# Fitting a helical minibinder to a cupin loop

How does a binder grip a narrow nonpolar ridge surrounded by charges? This site offers a loop rich in proline, valine and leucine, flanked by lysines and glutamates. A partner has to cover the hydrocarbon while giving the charged groups either water or a suitable neighbour.

The target is an (S)-ureidoglycine aminohydrolase cupin domain-containing protein from Burkholderiales, possibly a single domain of it. All structures and outcomes here are computed predictions rather than measurements, and real binding may differ.

Target sequence: MSIQIVHSSSTTNDLTNKGMVPVPLSEPACQIAALEVKVRERLDCKTGIWECSPGRFERQSASGEVMHILCGSGEFAARDGTVYAFKSGDTLFFPPDTYGTWTIQETLRKVYVLI

Starting minibinder, 94 residues: NNESELTMRLAIKQFLNILKKFKNAKSEDDFEELEENMQQIMNYFKRRLRKVRREKKHTKSKKEKKDLAEEEEVIKLILALVKKLYARLKKRRQ

Predicted starting complex, target first:
């Protein structure tokens, strides 16, 4: 059997601290923690649980992304000026090359799949 | 006090953070993450540099122009340093 389970994804303490986001835009800089799930036979597909403290930072991926917000709230300001608010329970679908600024209002935890 | 001072402080923090990660990197996953982070940082600073240069041309405030000039010099220095570390990382992985 090869399925993998992260039990209690919204509350687990098994995330690894990764330090500050690579491109912070506010102080204190957002701090991230993550639990990467390496899916057997699809190690090219980055998936996992990701958590980020409040603040502003630049989105760091050219990949498309599907993410489900487990906890917290925030906004994404796309470079075209559109602002997307989101909170716990929301699911976001980013096409590739979606750039902009995250504003995390309450500590955010998400399940993500880069596509 | 303003966007320029914040950007300069954050740029220094980003470089120190990358330098620390470079010194501590051991696994292939570490190297992959570091390479990606450096690319993201360089791309951001290239865009910021263009913006600062544009704002410098259009501002009428002598104080703001001086602040932007200081920011420009710090960003140029950090970008050059990150580019050097990136080149070292690429050689080490090949």
């Amino acid at each position: 059997m090869s399925i993998q389970i992260v039990h209690s994804s919204s509350t687990t303490n098994d995330l690894t601290n990764k330090g500050m986001v690579p491109v912070p835009l506010s102080e204190p800089a957002c701090q991230i923690a993550a639990l990467e799930v390496k899916v057997r036979e699809r190690l090219d597909c980055k998936t996992g649980i990701w958590e980020c403290s409040p603040g502003r930072f630049e989105r760091q991926s050219a990949s498309g992304e599907v993410m489900h917000i487990l906890c917290g709230s925030g906004e994404f300001a796309a470079r075209d000026g559109t602002v997307y608010a989101f909170k716990s329970g929301d699911t976001l679908f980013f096409p590739p090359d979606t750039y902009g600024t995250w504003t995390i209002q309450e500590t955010l935890r998400k399940v993500y799949v880069l596509i | 006090n303003n966007e320029s001072e914040l950007t300069m402080r954050l740029a220094i923090k980003q470089f120190l953070n990358i330098l620390k990660k470079f010194k501590n990197a051991k696994s292939e996953d570490d190297f992959e993450e570091l390479e990606e982070n450096m690319q993201q940082i360089m791309n951001y600073f290239k865009r910021r540099l263009r913006k600062v240069r544009r704002e410098k041309k259009h501002t009428k405030s002598k104080k703001e122009k001086k602040d932007l000039a200081e920011e420009e010099e710090v960003i140029k220095l950090i970008l050059a340093l990150v580019k050097k570390l990136y080149a070292r990382l690429k050689k080490r992985r090949q």

The ridge runs from target Pro22 to Leu25. Binder helix 1 meets it with Leu10 and Gln14, while binder Arg9 and Lys13 form salt bridges with target Glu27. Binder helix 2 contributes Asn37 and Tyr44, along with charged side chains that pair with the surrounding rim. Each mutant is made from, and compared with, the best binder so far, called the incumbent.

## Helix 2 and the rim

With Phe31Leu + Ile41Ala, predicted affinity rises, and this mutant becomes the incumbent. Binder position 31 has no lasting contact with the target in either form. Ile41 only grazes target Pro22 and Val23, and alanine withdraws from them. A smaller side chain may let the helix settle more comfortably, but the contacts do not explain the gain or show which swap supplies it.

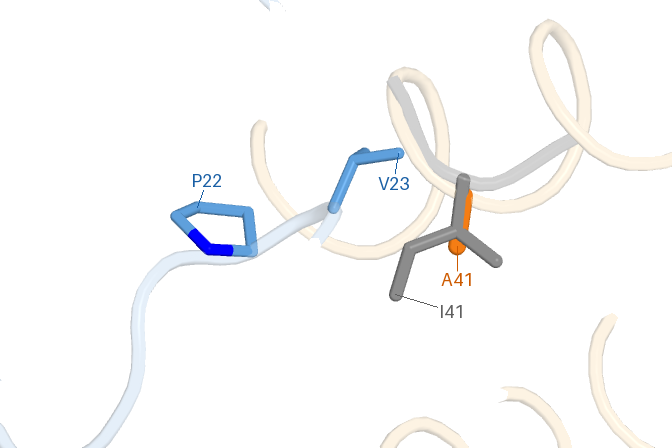
Ile41Ala beside target Pro22 and Val23, with the old side chain gray, the new one orange and the target residues blue. In every panel, a dashed line is a polar contact in that particular model; some don't hold up in repeat predictions, and the text doesn't count them.

Asn43Gly + Lys56Ile ranks about level with the incumbent and is not kept. Both binder positions stay clear of the target before and after. Glycine usually destabilizes a helix, but this pair shows no net cost.

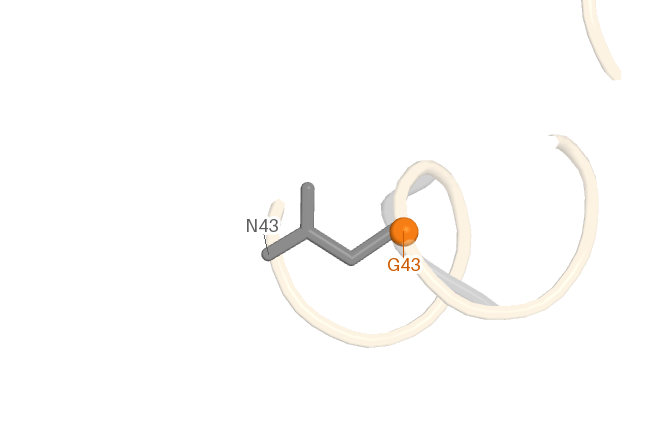
Asn43Gly, with no target residue near enough to be drawn.

Glu36Pro + Tyr44Phe is predicted to bind far worse. In the incumbent, binder Glu36 forms a salt bridge with target Lys46, and Tyr44 lies against target Val23, Leu25 and Glu58. The mutant cannot be placed reliably on the target, so its contacts are unknown. Proline is the likelier culprit, since it removes the charge and lacks the backbone NH that a helix needs for hydrogen bonding.

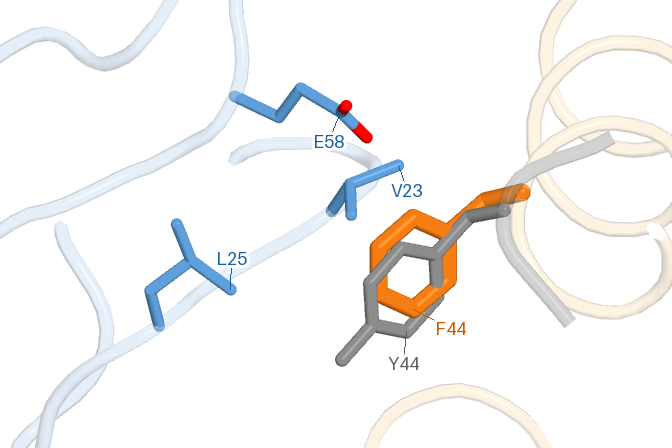
Tyr44Phe beside target Val23, Leu25 and Glu58.

For Lys21Arg + Arg47His, predicted affinity falls sharply. Binder Lys21 brushes target Lys18, while binder Arg47 pairs with target Glu58 and rests against target Arg79 despite their like charges. Neither replacement holds a contact. Histidine is shorter than arginine and mostly neutral, so the lost salt bridge is a plausible cause, although the swaps are not tested separately.

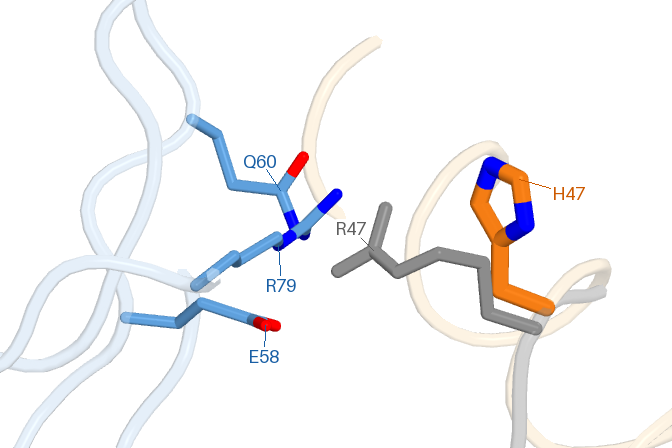
Arg47His with target Glu58, Gln60 and Arg79.

## Around target Met20, Pro22 and Gln60

Asn17Ile ranks far lower than the incumbent. Both side chains touch target Met20, but in the mutant binder Gln14 loses its contact with target Pro24. Isoleucine looks like a natural partner for methionine, yet its branched shape may shift helix 1 against the loop. Matching nonpolar with nonpolar is not enough to ensure a fit.

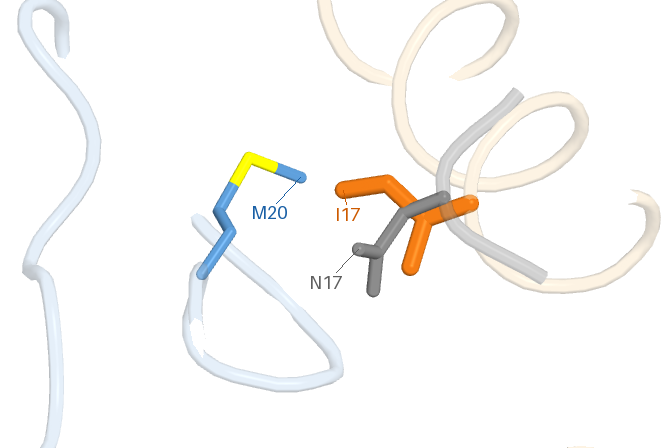
Asn17Ile next to target Met20.

Glu33Gln + Gln40Trp is predicted to bind much more weakly. Beforehand, binder Glu33 pairs with target Lys18 and binder Gln40 sits against target Gln60; afterwards, no trustworthy arrangement of the complex emerges. The lost charge could matter, as could the difficulty of fitting an indole ring into a glutamine's space.

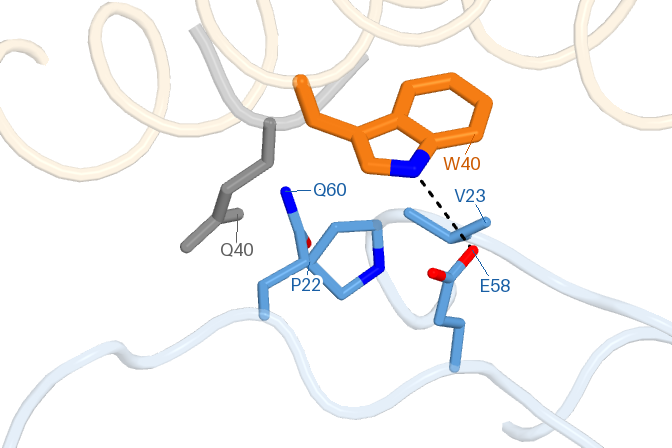
Gln40Trp among target Pro22, Val23, Glu58 and Gln60.

Gln14Val is predicted to bind more tightly and is carried forward. Glutamine touches target Met20 and Pro24 and hydrogen bonds to the backbone of target Pro22. Valine gives up that bond and keeps the nonpolar contacts. An interface hydrogen bond must repay the cost of stripping water from its partners, so a compact hydrocarbon may be the better bargain on this patch.

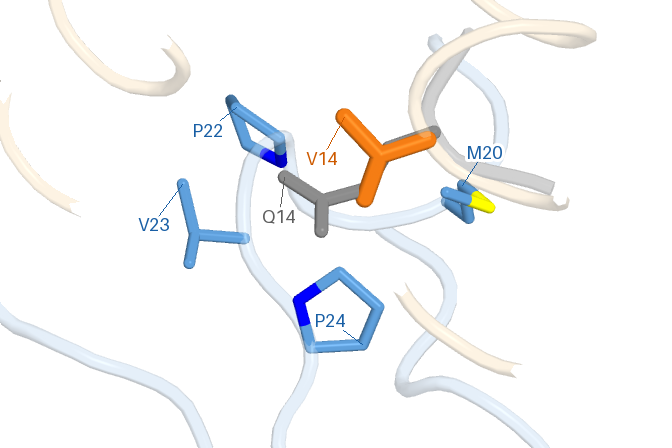
Gln14Val beside target Met20, Pro22, Val23 and Pro24.

## Both sides of the ridge

With Leu10His + Val14Phe, predicted affinity is far lower. Histidine retains leucine's contacts with target Pro24, Leu25 and Ser26, and adds hydrogen bonds to target Glu27 and the loop backbone. Phenylalanine meets target Pro22 instead of Met20 and Pro24, and binder Arg9 loses its salt bridge with target Glu27. The rings may displace helix 1, or burying a polar histidine may be costly. Extra hydrogen bonds do not guarantee a better design.

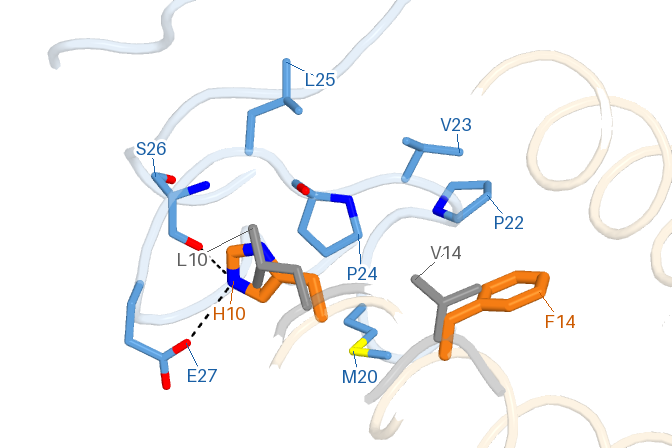
Leu10His + Val14Phe along target Met20 and the loop from Pro22 to Glu27.

Tyr44Glu is predicted to bind worse. Tyrosine spans target Val23, Leu25 and Glu58, whereas glutamate keeps only the packing against Val23 and brings a negative charge close to Glu58. Reduced coverage of the ridge and charge repulsion probably both contribute.

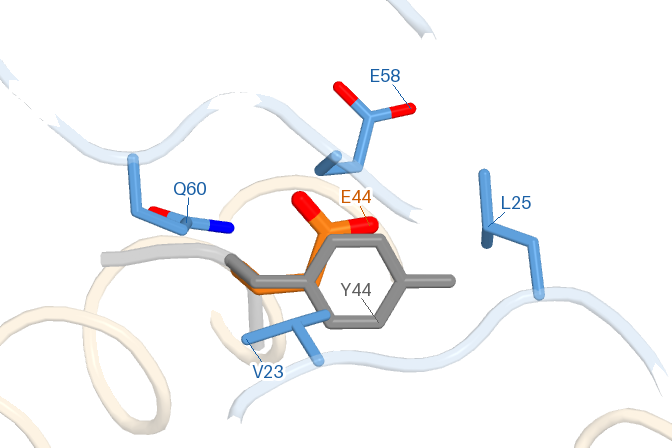
Tyr44Glu with target Val23, Leu25, Glu58 and Gln60.

Tyr44Phe alone leaves predicted affinity about unchanged, so the incumbent keeps tyrosine. Phenylalanine covers the same target residues, suggesting that the ring does the work and the hydroxyl is dispensable. This also strengthens the case against proline in Glu36Pro + Tyr44Phe.

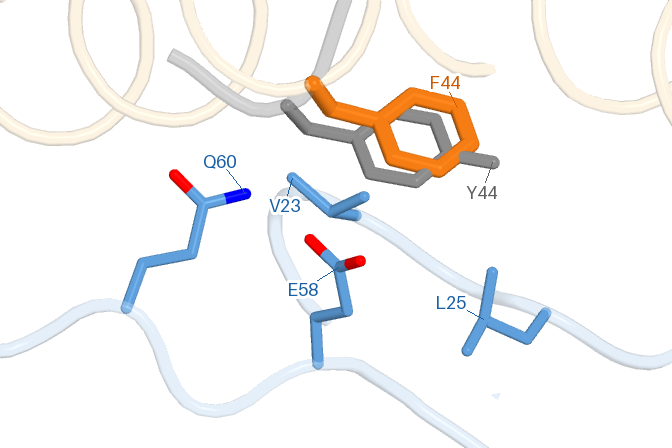
Tyr44Phe with target Val23, Leu25, Glu58 and Gln60.

Leu10Lys + Gln40Arg ranks far lower. In the incumbent, Leu10 covers target Pro24, Leu25 and Ser26, while Gln40 touches target Pro22 and Gln60 and hydrogen bonds to the latter through its own backbone. The mutant has no dependable placement to inspect. Both swaps put charge at packed positions, where shedding water would probably be expensive, but neither can be blamed alone.

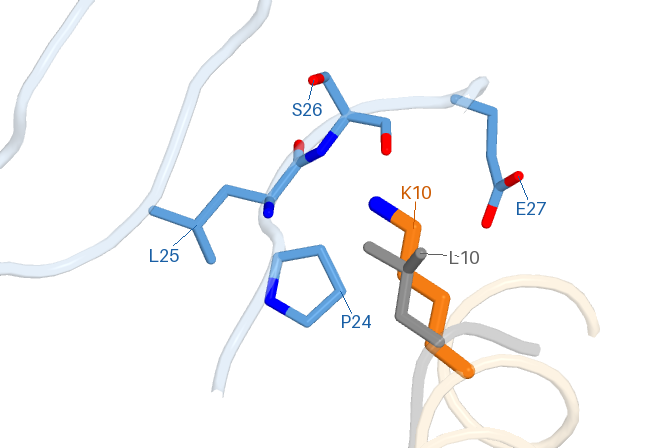
Leu10Lys beside target Pro24, Leu25, Ser26 and Glu27.

## Target Lys18 and its surroundings

Asp29Ser + Glu33Asp is predicted to bind about as well as the incumbent, which stays. The salt bridges from binder Asp29 to target Lys38 and from binder Glu33 to target Lys18 disappear, leaving serine just grazing target Glu36 and aspartate grazing target Lys18. Meanwhile, the binder's own Glu36 switches from target Lys46 to Arg59, and binder Gln40 gains contact with target Arg59 and a hydrogen bond to the backbone of target Gln60. These rim salt bridges may be worth little, or the new contacts may compensate.

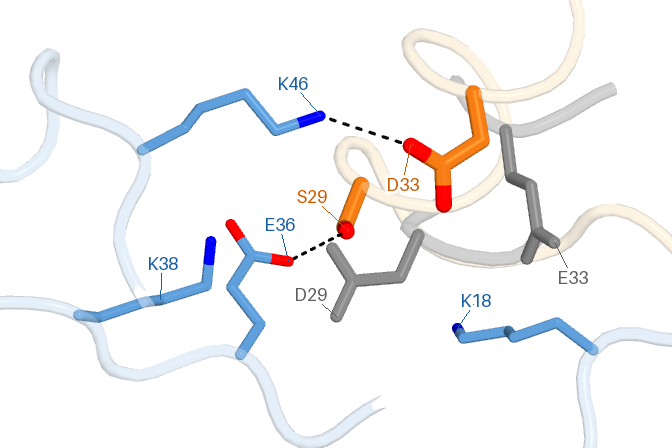
Asp29Ser + Glu33Asp with target Lys18, Glu36, Lys38 and Lys46.

For Val14Tyr + Lys21Asn, predicted affinity falls steeply. Tyrosine leaves target Met20, lies along target Pro22, Val23 and Pro24, and hydrogen bonds to the Pro22 backbone. Asparagine loses the hydrogen bond that binder Lys21 makes to the backbone of target Lys18 in this incumbent. Elsewhere, binder Leu10 reaches target Glu27 and binder Arg47 reaches target Tyr99, but binder Gln40 stops packing against target Gln60. As with phenylalanine, a large ring at position 14 may disturb the overall fit, although neither ring is tested alone.

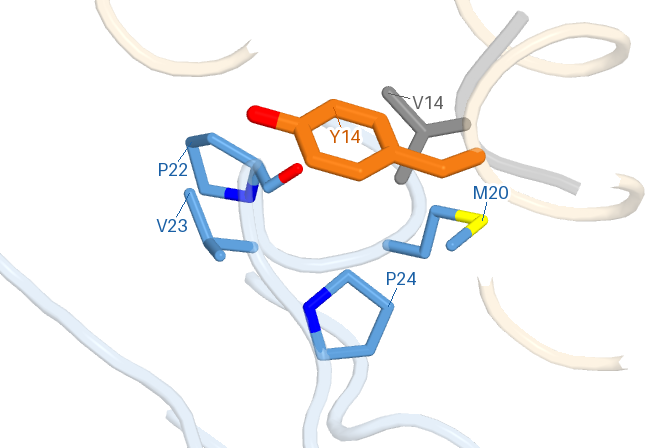
Val14Tyr beside target Met20, Pro22, Val23 and Pro24.

## Between target Glu27 and Met20

Lys13Val makes no appreciable difference to predicted affinity and is not adopted. Lysine's salt bridge with target Glu27 gives way to a nonpolar contact with target Met20, which binder Val14 no longer touches. The exchange appears roughly even.

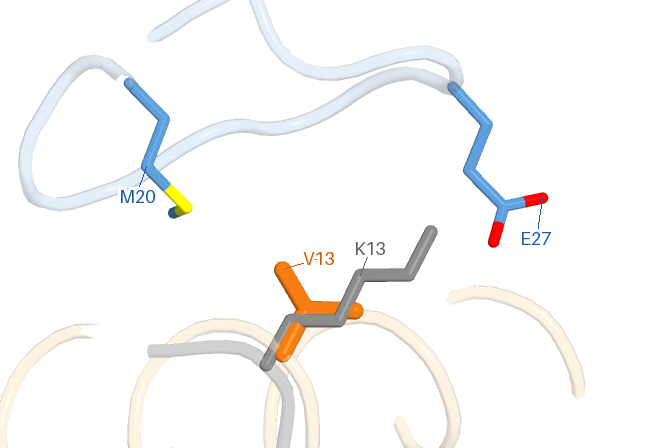
Lys13Val with target Met20 and Glu27.

Lys13Ile also ranks alongside the incumbent, so lysine remains. Isoleucine likewise abandons target Glu27 and takes over target Met20 from binder Val14. Its extra carbon brings no evident benefit.

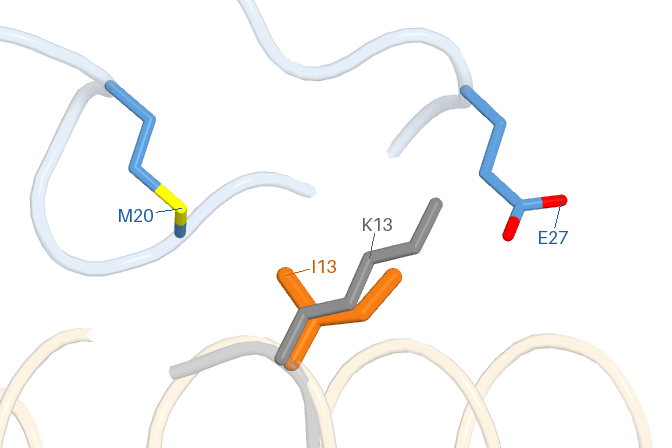
Lys13Ile with target Met20 and Glu27.

Lys13Phe is predicted to bind more weakly. It too trades target Glu27 for Met20, though here binder Val14 keeps its own contact with the methionine. The lost salt bridge alone cannot explain the result, because valine and isoleucine lose it without penalty. Perhaps the rigid ring fits this space less well than a smaller aliphatic group.

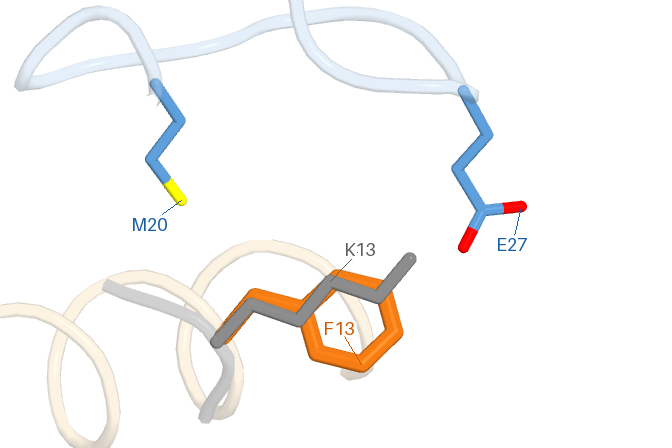
Lys13Phe with target Met20 and Glu27.

## Helix 2 over target Pro22

With Asn37Met + Leu77Ile, predicted affinity is higher, and both swaps enter the incumbent. Methionine rests on target Pro22 as asparagine does, while position 77, in binder helix 3, makes no persistent target contact in either form. Binder Arg47 gains a hydrogen bond to target Gln60 and is no longer near the like charge of target Arg79. On the other hand, binder Val14 leaves target Met20, and binder Asp29 and Glu33 come close to the negative target Glu36. A flexible nonpolar chain plausibly suits a proline ring better than an amide does, but a contribution from Leu77Ile cannot be excluded.

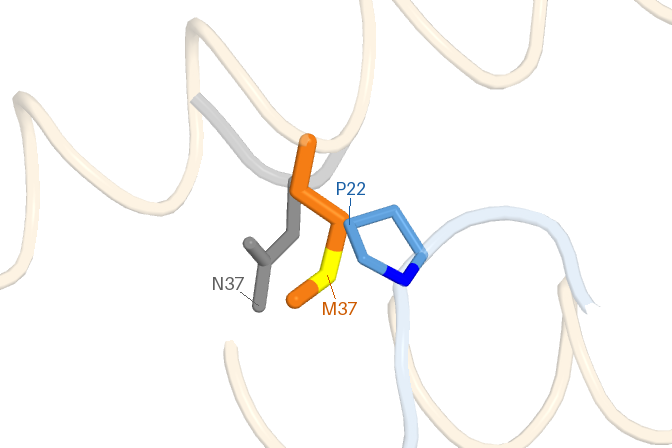
Asn37Met next to target Pro22.

## The whole interface

This incumbent is the best design overall and is predicted to bind far better than the start, with a confidently modelled interface. It carries Gln14Val + Phe31Leu + Asn37Met + Ile41Ala + Leu77Ile.

Final sequence: NNESELTMRLAIKVFLNILKKFKNAKSEDDLEELEEMMQQAMNYFKRRLRKVRREKKHTKSKKEKKDLAEEEEVIKIILALVKKLYARLKKRRQ

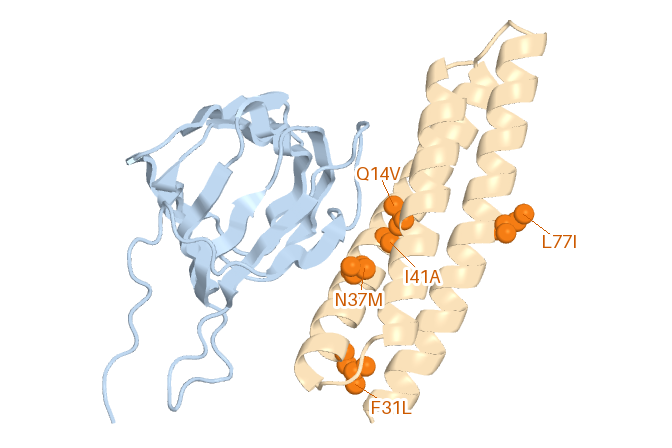
The final complex, with the target pale blue, the binder pale orange and the side chains that differ from the start shown as orange spheres.

The predictions favor covering the target's ridge with nonpolar side chains of suitable size. On the binder, that means leucine at 10 over target Pro24 to Ser26, compact valine at 14 against target Pro24, an aromatic ring at 44 across target Val23 and Leu25, and probably methionine at 37 on target Pro22.

Around that core, they favor keeping polar partners: binder Arg9 with target Glu27, binder Gln40 with target Gln60, and binder Arg47 with target Glu58, although the evidence for each comes from paired swaps. Binder position 17 prefers asparagine to isoleucine. There is more freedom at binder position 13, which accepts lysine, valine or isoleucine, and at 29 and 33, which together tolerate shorter side chains.

In the binder, the predictions argue against an acid at 44 and phenylalanine at 13. Less directly, they also warn against proline within helix 2, large rings at 14, polar or charged residues at 10, and bulky or positive residues at 40.